Side-chain changes in a nanobody modelled against a Coccomyxa methyltransferase

The starting design is a 112-residue nanobody that sits over a short loop and the adjoining helices of its target, phosphatidyl-N-methylethanolamine N-methyltransferase from Coccomyxa. All structures here are computed, so every effect on binding is a prediction rather than a measurement. Numbering runs sequentially along each chain, without an antibody scheme.

Target sequence: MAAVDATTVASLTAPHLMYALIWFLPGLWKRAFSKPVKAFKVAATIGKALQFSAVMGWYVVKSREQGLKLDLLKVTWLQWGLFFGLVFLGQVLNIAVYQTLSTNGVYYGAKLGKKVAWKHGFPFNAVSHPQYLGAVLTIWGLTSLLWDVSPPGLTTLALYWSLLYAITAFWEQFL

Starting nanobody: EVQLVESGGGLVQAGGSLRLSCVASGIDIGLLFYAWYRQPPGNERDWVATIRVGSTQYADSVKGRFTVSRDNAKNTLYLQMNSLEPEDTATYYCWDEIFIIWGQGTLVTVSS

Structure prediction before any mutation:
């Protein structure tokens, strides 16, 4: 696929395959690591860095191939507003999940043998998977900022990345 | 079910003009992100132009000569090619960013 390459798609997909492994086969993860929640936190952080780096690398490479230059003066006030609004809301949700559930709740502690006290207040009174919604909002904030200055395929990658979070939320909710 | 069909290619003398059409079916061309690519003989596909909701982008090699537009009433994307050069000889494809669909291509040959 000329606009989107297999390496970028694989890099976006890999952390979500790891989330599935831990969700469906937590015994394997617990056998591999003496501190399975901490190990998951580290691996998830590395996975997020991989995802952003892969998309950034894709953006840089494709922009150079096509002679596109990032020109922030072409970004409209509406795009800046969308960027700041969506990223702000996404980060509020992310911070609220950490404050409500702590590290153990964020990184599948209940699956990995830790006690997790569920709470019913914000952000969980508004959405069922607030950390994943926060991630998706952040993705689309960045996409909105770069919409008119990006190579073709940025929206494709953002949609696929959002789908990965939706699929992850689905199995956590129902499976 | 979702298709892009290019047309309007042909043989033209250098300095001439052609308008390529890309007719979409099963999707609304006004709401999606589209690009034109071209594949010169024996080479890989190269990006030509992108049309989004409020903006267009062009490869440096075609700026000022090519114009991308759309007609929502006809569900059709256009590429107006002016001041054609022999280096513009290629099969031209339209591409949809959302459904990741290519058209079949239309051949443009520019003779000197």
């Amino acid at each position: 696929m000329a606009a989107v390459d297999a390496t970028t798609v694989a890099s976006l997909t890999a952390p979500h395959l790891m989330y599935a492994l831990i969700w469906f086969l937590p015994g394997l993860w617990k056998r591999a690591f003496s501190k399975p929640v901490k190990a998951f936190k580290v691996a998830a952080t590395i996975g997020k860095a991989l995802q952003f780096s892969a998309v950034m690398g894709w953006y840089v490479v494709k922009s150079r191939e096509q002679g596109l230059k990032l020109d922030l003066l072409k970004v409209t006030w509406l795009q800046w507003g969308l960027f700041f609004g969506l990223v702000f809301l996404g980060q509020v949700l992310n911070i609220a999940v950490y404050q409500t559930l702590s590290t153990n709740g964020v990184y599948y502690g209940a699956k990995l043998g830790k006690k997790v006290a569920w709470k019913h207040g914000f952000p969980f009174n508004a959405v069922s998977h607030p950390q994943y919604l926060g991630a998706v909002l952040t993705i689309w904030g960045l996409t909105s900022l770069l919409w008119d200055v990006s190579p073709p395929g940025l929206t494709t990658l953002a949609l696929y990345w959002s789908l990965l979070y939706a699929i992850t939320a689905f199995w956590e909710q129902f499976l | 079910e979702v298709q892009l069909v290019e047309s309007g290619g042909g043989l033209v003398q250098a300095g001439g003009s052609l308008r390529l059409s890309c007719v979409a079916s099963g999707i609304d061309i006004g709401l999606l992100f589209y690009a034109w690519y071209r594949q010169p003989p024996g080479n890989e596909r190269d990006w030509v132009a992108t049309i989004r909701v409020g903006s267009t982008q062009y490869a440096d090699s075609v700026k000022g000569r090519f114009t991308v537009s759309r007609d929502n009433a006809k569900n059709t994307l256009y590429l107006q090619m002016n001041s054609l050069e022999p280096e513009d000889t290629a099969t031209y494809y339209c591409w949809d960013e959302i459904f990741i669909i290519w058209g079949q291509g239309t051949l443009v040959t520019v003779s000197s």

The target loop runs from Asp148 to Gly153, between helical residues Trp147 and Leu154. The nanobody's CDR2 meets its first half through Arg52 and Ser55, while Trp95 and Glu97 of CDR3 meet its far end. Phe33 of CDR1 lies against target Trp147 and Thr155, and framework Trp47 against target Gln66, Leu68 and Pro152. This design is the initial baseline, and each candidate is built from and compared with the baseline current at the time.

The first candidate combines F33I and W95S, and the modelled interface deteriorates sharply. The nanobody can no longer be placed reliably. Phe33 had covered target Trp147 and Thr155, and Trp95 had covered target Ala3 and Pro152. Removing both aromatic rings plausibly costs too much nonpolar surface, although the two effects cannot be separated.

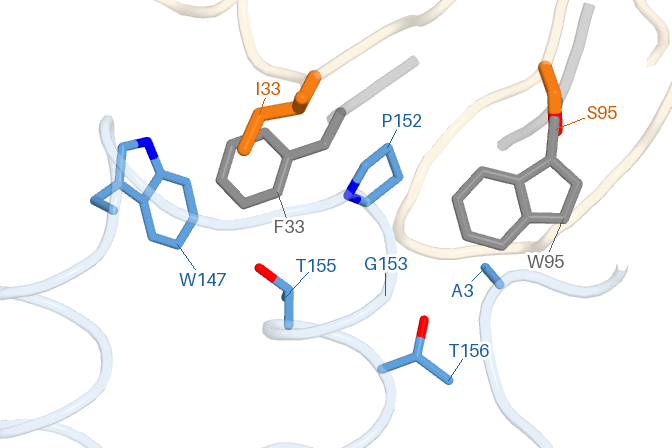
F33I and W95S near target Ala3, Trp147, Pro152 and Thr155, with old side chains gray, new ones orange and target residues blue. In every panel, a dashed line is a polar contact in that particular model; only those that persist from model to model count as bonds in the text.

F33V with R52I is predicted to be severely damaging, and yields no dependable placement. In the baseline, Arg52 hydrogen-bonds to the backbone of target Trp147, Ser150 and Pro151. An isoleucine side chain cannot donate such bonds, a likely cost alongside any from shrinking Phe33.

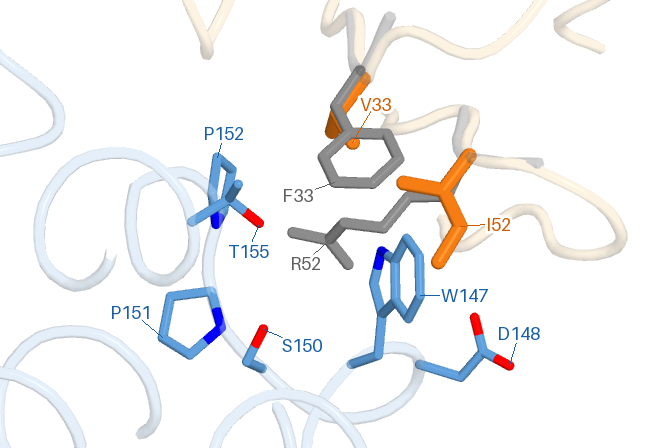
F33V and R52I overlaid on the baseline pose, near target Trp147, Ser150, Pro151 and Thr155.

With F33W alone, the modelled interaction gets weaker. The new tryptophan still touches target Trp147 but loses target Thr155, and nanobody Ser55 no longer rests against target Asp148. The larger ring may fit poorly enough to disturb the neighbouring CDR2.

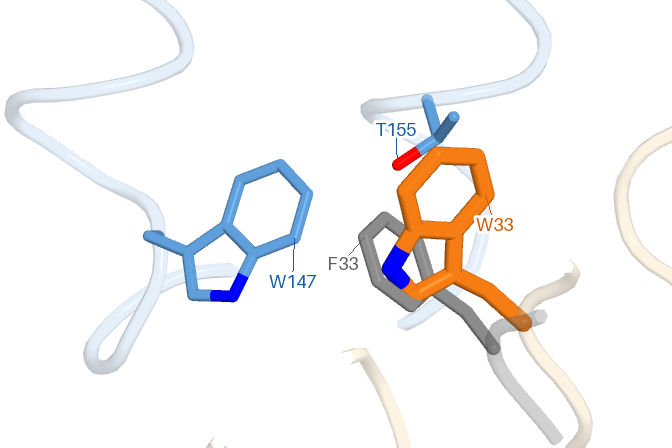
F33W beside target Trp147 and Thr155.

A candidate carrying S55T and E97K is predicted to bind far more weakly, and its position is uncertain. Nanobody Glu97 had hydrogen-bonded to the backbone of target Gly153, Leu154 and Thr155, where a helix begins. Exposed backbone NH groups at a helix start suit a carboxylate, so lysine is probably a poor match. Threonine may also disturb the hydrogen bond from Ser55 to target Asp148.

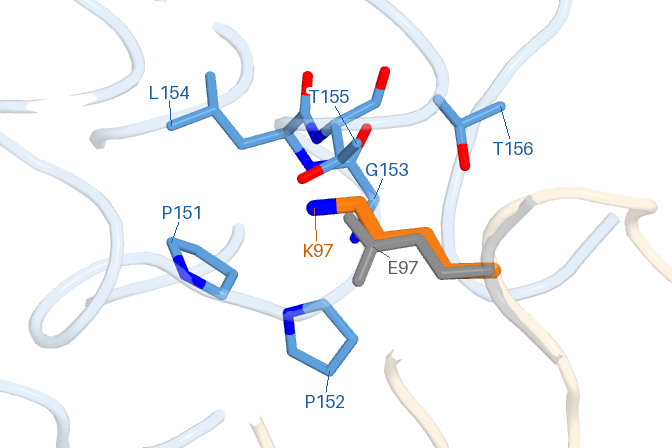
E97K overlaid on the baseline pose, near target Gly153, Leu154 and Thr155.

Under E97P and I100F, the modelled interface deteriorates greatly. No settled arrangement emerges. Proline removes the carboxylate at nanobody position 97, along with the backbone NH available for bonding to target Thr156. Phenylalanine adds bulk where Ile100 touched that same threonine, and either change could contribute.

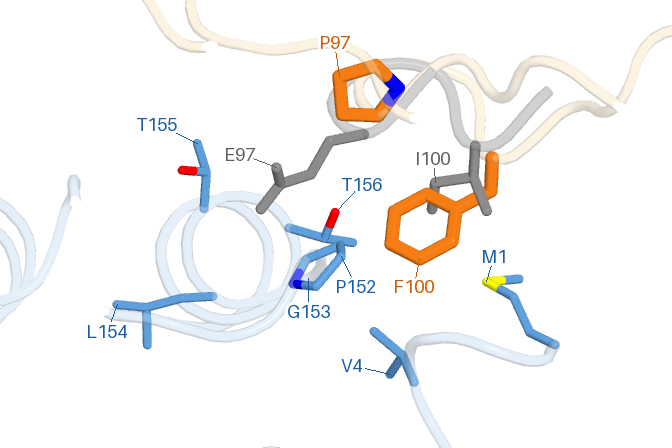
E97P and I100F overlaid on the baseline pose, near target Gly153, Thr155 and Thr156.

R52M together with S55H makes the modelled interaction much weaker, leaving the nanobody without a clear position. Methionine has much of arginine's reach but cannot donate hydrogen bonds to the target backbone, which suggests that length alone is insufficient. Histidine simultaneously replaces the serine that bonded to target Asp148.

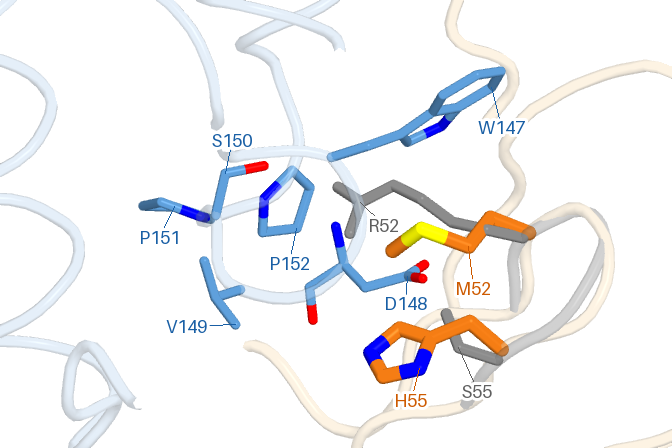
R52M and S55H overlaid on the baseline pose, near target Trp147, Asp148, Ser150 and Pro151.

The pairing of R52Y and Q57E is predicted to be highly damaging. The complex is too uncertain for new contacts to be read. Tyrosine offers a rigid ring and a hydroxyl in place of Arg52's flexible, charged donor group. Nanobody Gln57 only grazed target Leu68 and Asp148 to Ser150, but glutamate there could be repelled by the aspartate.

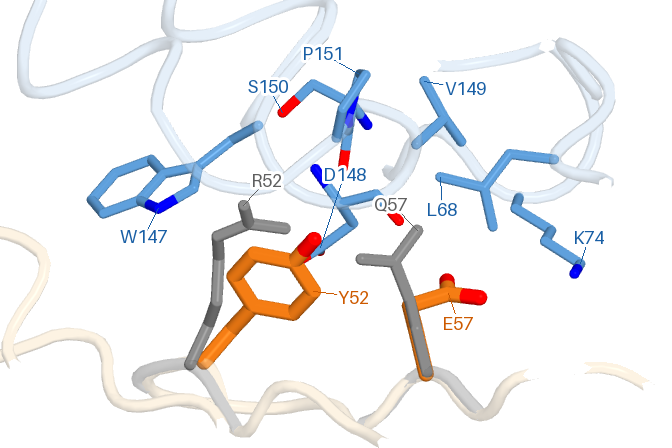
R52Y and Q57E overlaid on the baseline pose, near target Leu68, Trp147, Asp148 and Ser150.

With T50P and S55T, the nanobody is predicted to bind much more weakly and finds no consistent placement. Its Thr50 had only brushed target Pro152, so proline may act by distorting the strand leading into CDR2. Threonine again replaces the serine facing target Asp148, and its own effect remains unresolved.

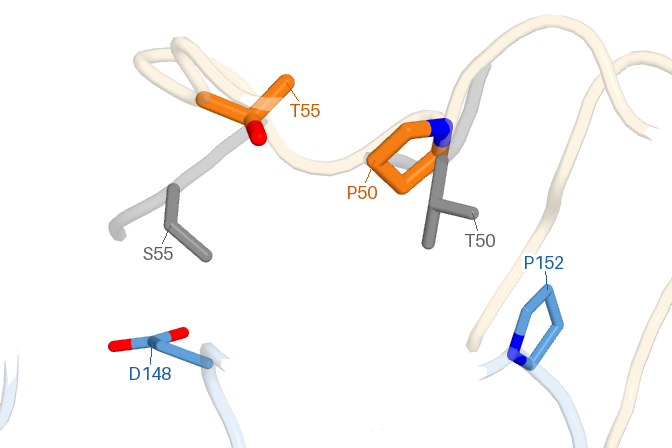
T50P and S55T overlaid on the baseline pose, near target Asp148 and Pro152.

The modelled interface deteriorates heavily with R52E and I100L, and the docking becomes unreliable. Glutamate puts a negative charge among the target backbone carbonyls that accepted Arg52's hydrogen bonds, close to target Asp148. That seems a likelier cause than the conservative swap beside target Thr156, although neither is tested alone.

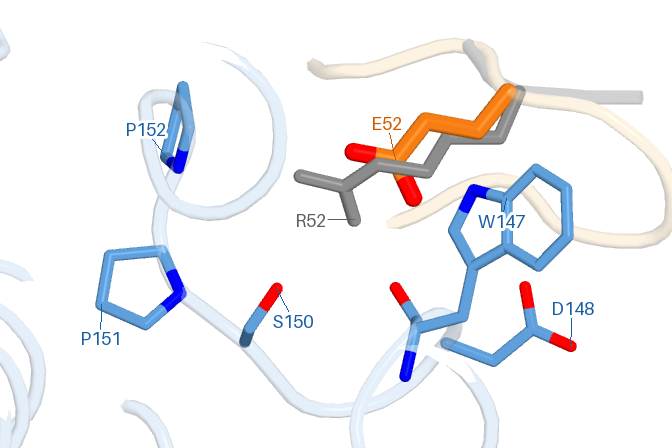
R52E overlaid on the baseline pose, near target Trp147, Asp148, Ser150 and Pro151.

G54H and S55R are introduced together, and the modelled interface improves. Nanobody Gly54 had no stable contact, whereas His54 lies against target Asp148 and hydrogen-bonds to it through both backbone and side chain. Arg55 gives up serine's hydrogen bond to Asp148 but stays in contact, and reaches the backbone of target Lys74 despite the nearby like charge. Nanobody Val53 gains a backbone hydrogen bond to Asp148, Arg52 now touches that residue, and Gln57 bonds to the backbone of target Val149. This fuller enclosure of the aspartate probably explains the gain, and both changes enter the baseline.

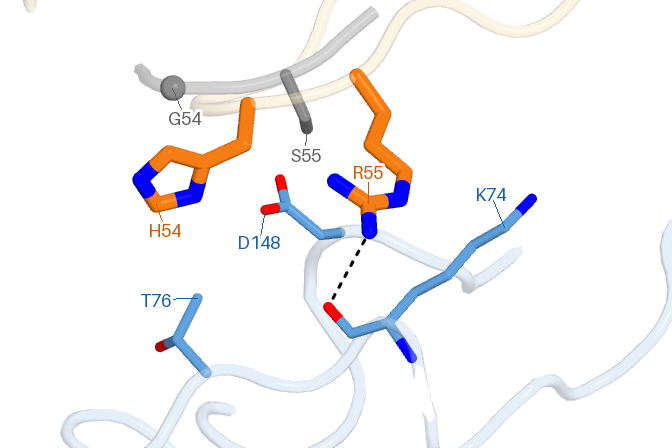
G54H and S55R near target Lys74, Thr76 and Asp148.

Y58D with W95Q is predicted to be very damaging, with no trustworthy fit to the target. Nanobody Tyr58 had only skimmed target Gln66, while Trp95 covered target Ala3, Pro152 and Gly153. A smaller, polar glutamine probably covers this patch poorly, though the added aspartate may share responsibility.

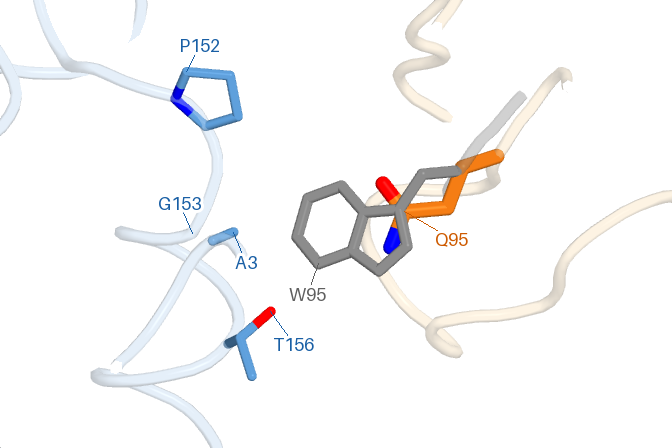
W95Q near target Ala3, Pro152 and Gly153.

The single change I100P is predicted to be advantageous. Proline keeps isoleucine's contact with target Thr156. Elsewhere, nanobody Arg45 loses a backbone hydrogen bond with target Met1, and Glu97 loses its bond to the backbone of target Thr155. The contacts therefore do not explain the gain, which might reflect reduced bulk or a better CDR3 conformation. Pro100 joins the baseline.

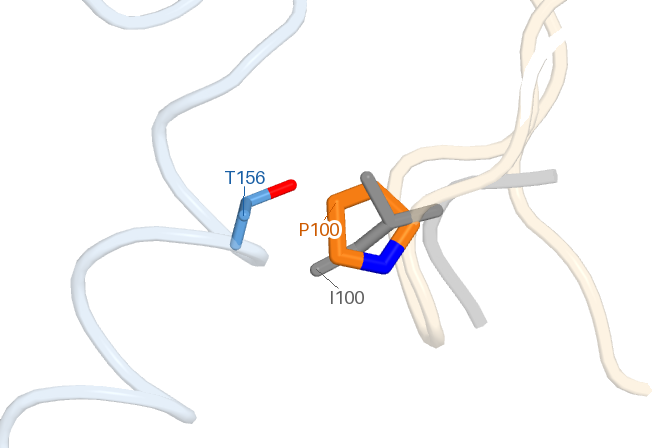
I100P beside target Thr156.

With E97Q alone, the modelled interaction gets far weaker and the nanobody loses its defined position. Its Glu97 had been bonding to the backbone of target Gly153 and Leu154, as well as to Thr155 and Thr156. Glutamine is nearly the same size but neutral, and trades an acceptor oxygen for a donor group. This isolated change is strong evidence that the helix start favors a carboxylate.

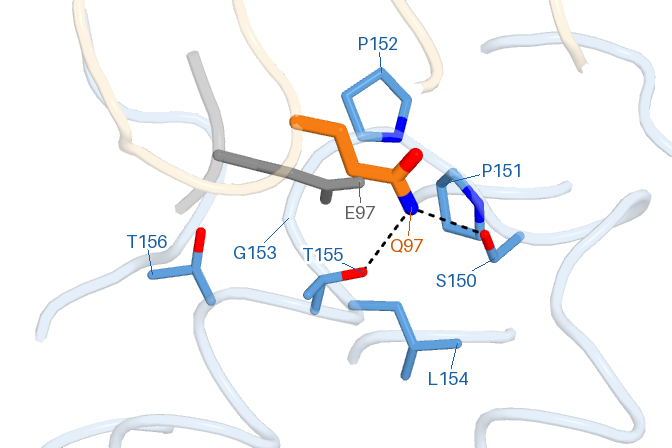
E97Q near target Gly153, Leu154, Thr155 and Thr156.

A candidate with R52K and P100A is predicted to bind more tightly. Lys52 loses the bond to target Pro151 but keeps those to the Trp147 and Ser150 backbone and the Ser150 side chain, and still touches Asp148. Ala100 makes only marginal contact with target Thr156. Nanobody Gln57 gains a bond to the backbone of target Ser150, and Glu97 recovers its bond to that of Thr155. Lysine apparently preserves the positive donor that the other replacements at position 52 lacked. Neither change can be credited alone, and both are carried forward.

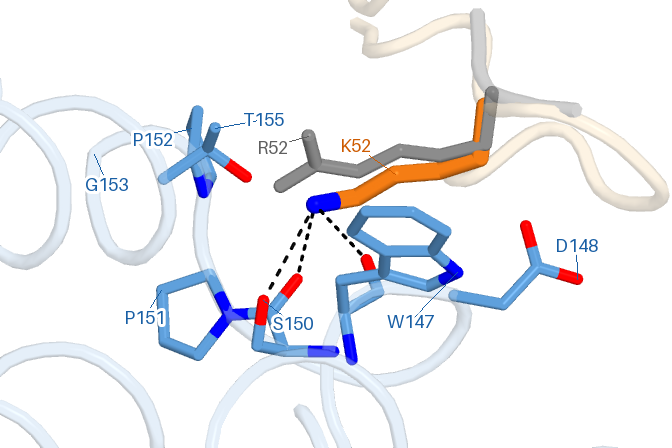
R52K near target Trp147, Asp148, Ser150 and Pro151.

G30S with F33T is predicted to be tolerated, performing about as well as the baseline. Nanobody position 30 makes no lasting contact as either residue. Thr33 gives up target Trp147 and Thr155 and only grazes Pro152, which gains contact with nanobody Ala35 and loses it with Trp47 and Glu97. The ring at position 33 thus appears dispensable in this background, but the baseline is retained.

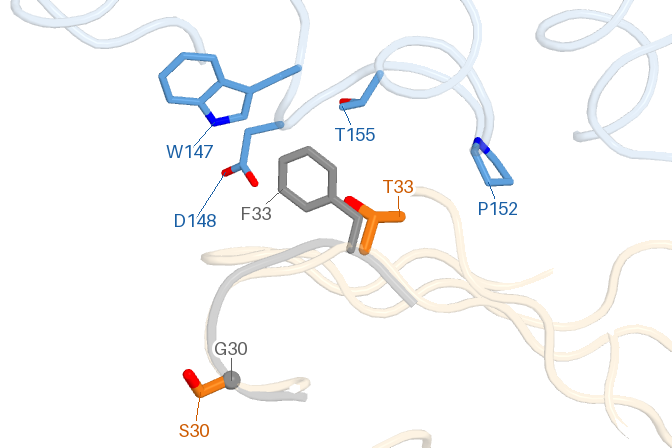
G30S and F33T near target Trp147, Pro152 and Thr155.

The best design overall carries R52K, G54H, S55R and I100A, and is predicted to bind far more tightly than the start. Its modelled interface is well defined, and includes a salt bridge from nanobody Arg55 to target Asp148.

Final nanobody: EVQLVESGGGLVQAGGSLRLSCVASGIDIGLLFYAWYRQPPGNERDWVATIKVHRTQYADSVKGRFTVSRDNAKNTLYLQMNSLEPEDTATYYCWDEIFAIWGQGTLVTVSS

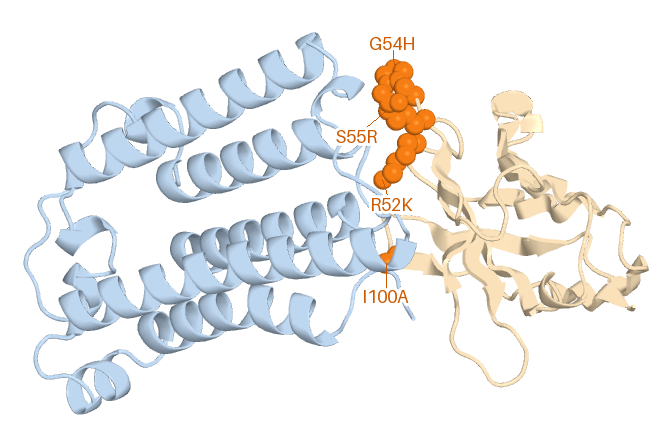
The final complex, with the target pale blue, the nanobody pale orange and side chains that differ from the start as orange spheres.

The predictions favor a binder that complements the exposed backbone of this target loop. Nanobody position 97 needs glutamate at the helix start around target Gly153 to Thr155, where even glutamine is strongly disfavored. Position 52 favors lysine or arginine facing the carbonyls of target Trp147 and Ser150. Hydrogen-bond donors around target Asp148 also suit the site, with His54 and Arg55 supported as a pair. Trp95 is best kept over target Ala3 and Pro152, although its replacements were tested only in combination. Position 100 does well with compact proline or alanine, and position 33 accepts phenylalanine or threonine. The models argue against tryptophan at 33, loss of the negative charge at 97 and, on evidence from paired changes, uncharged or acidic residues at 52.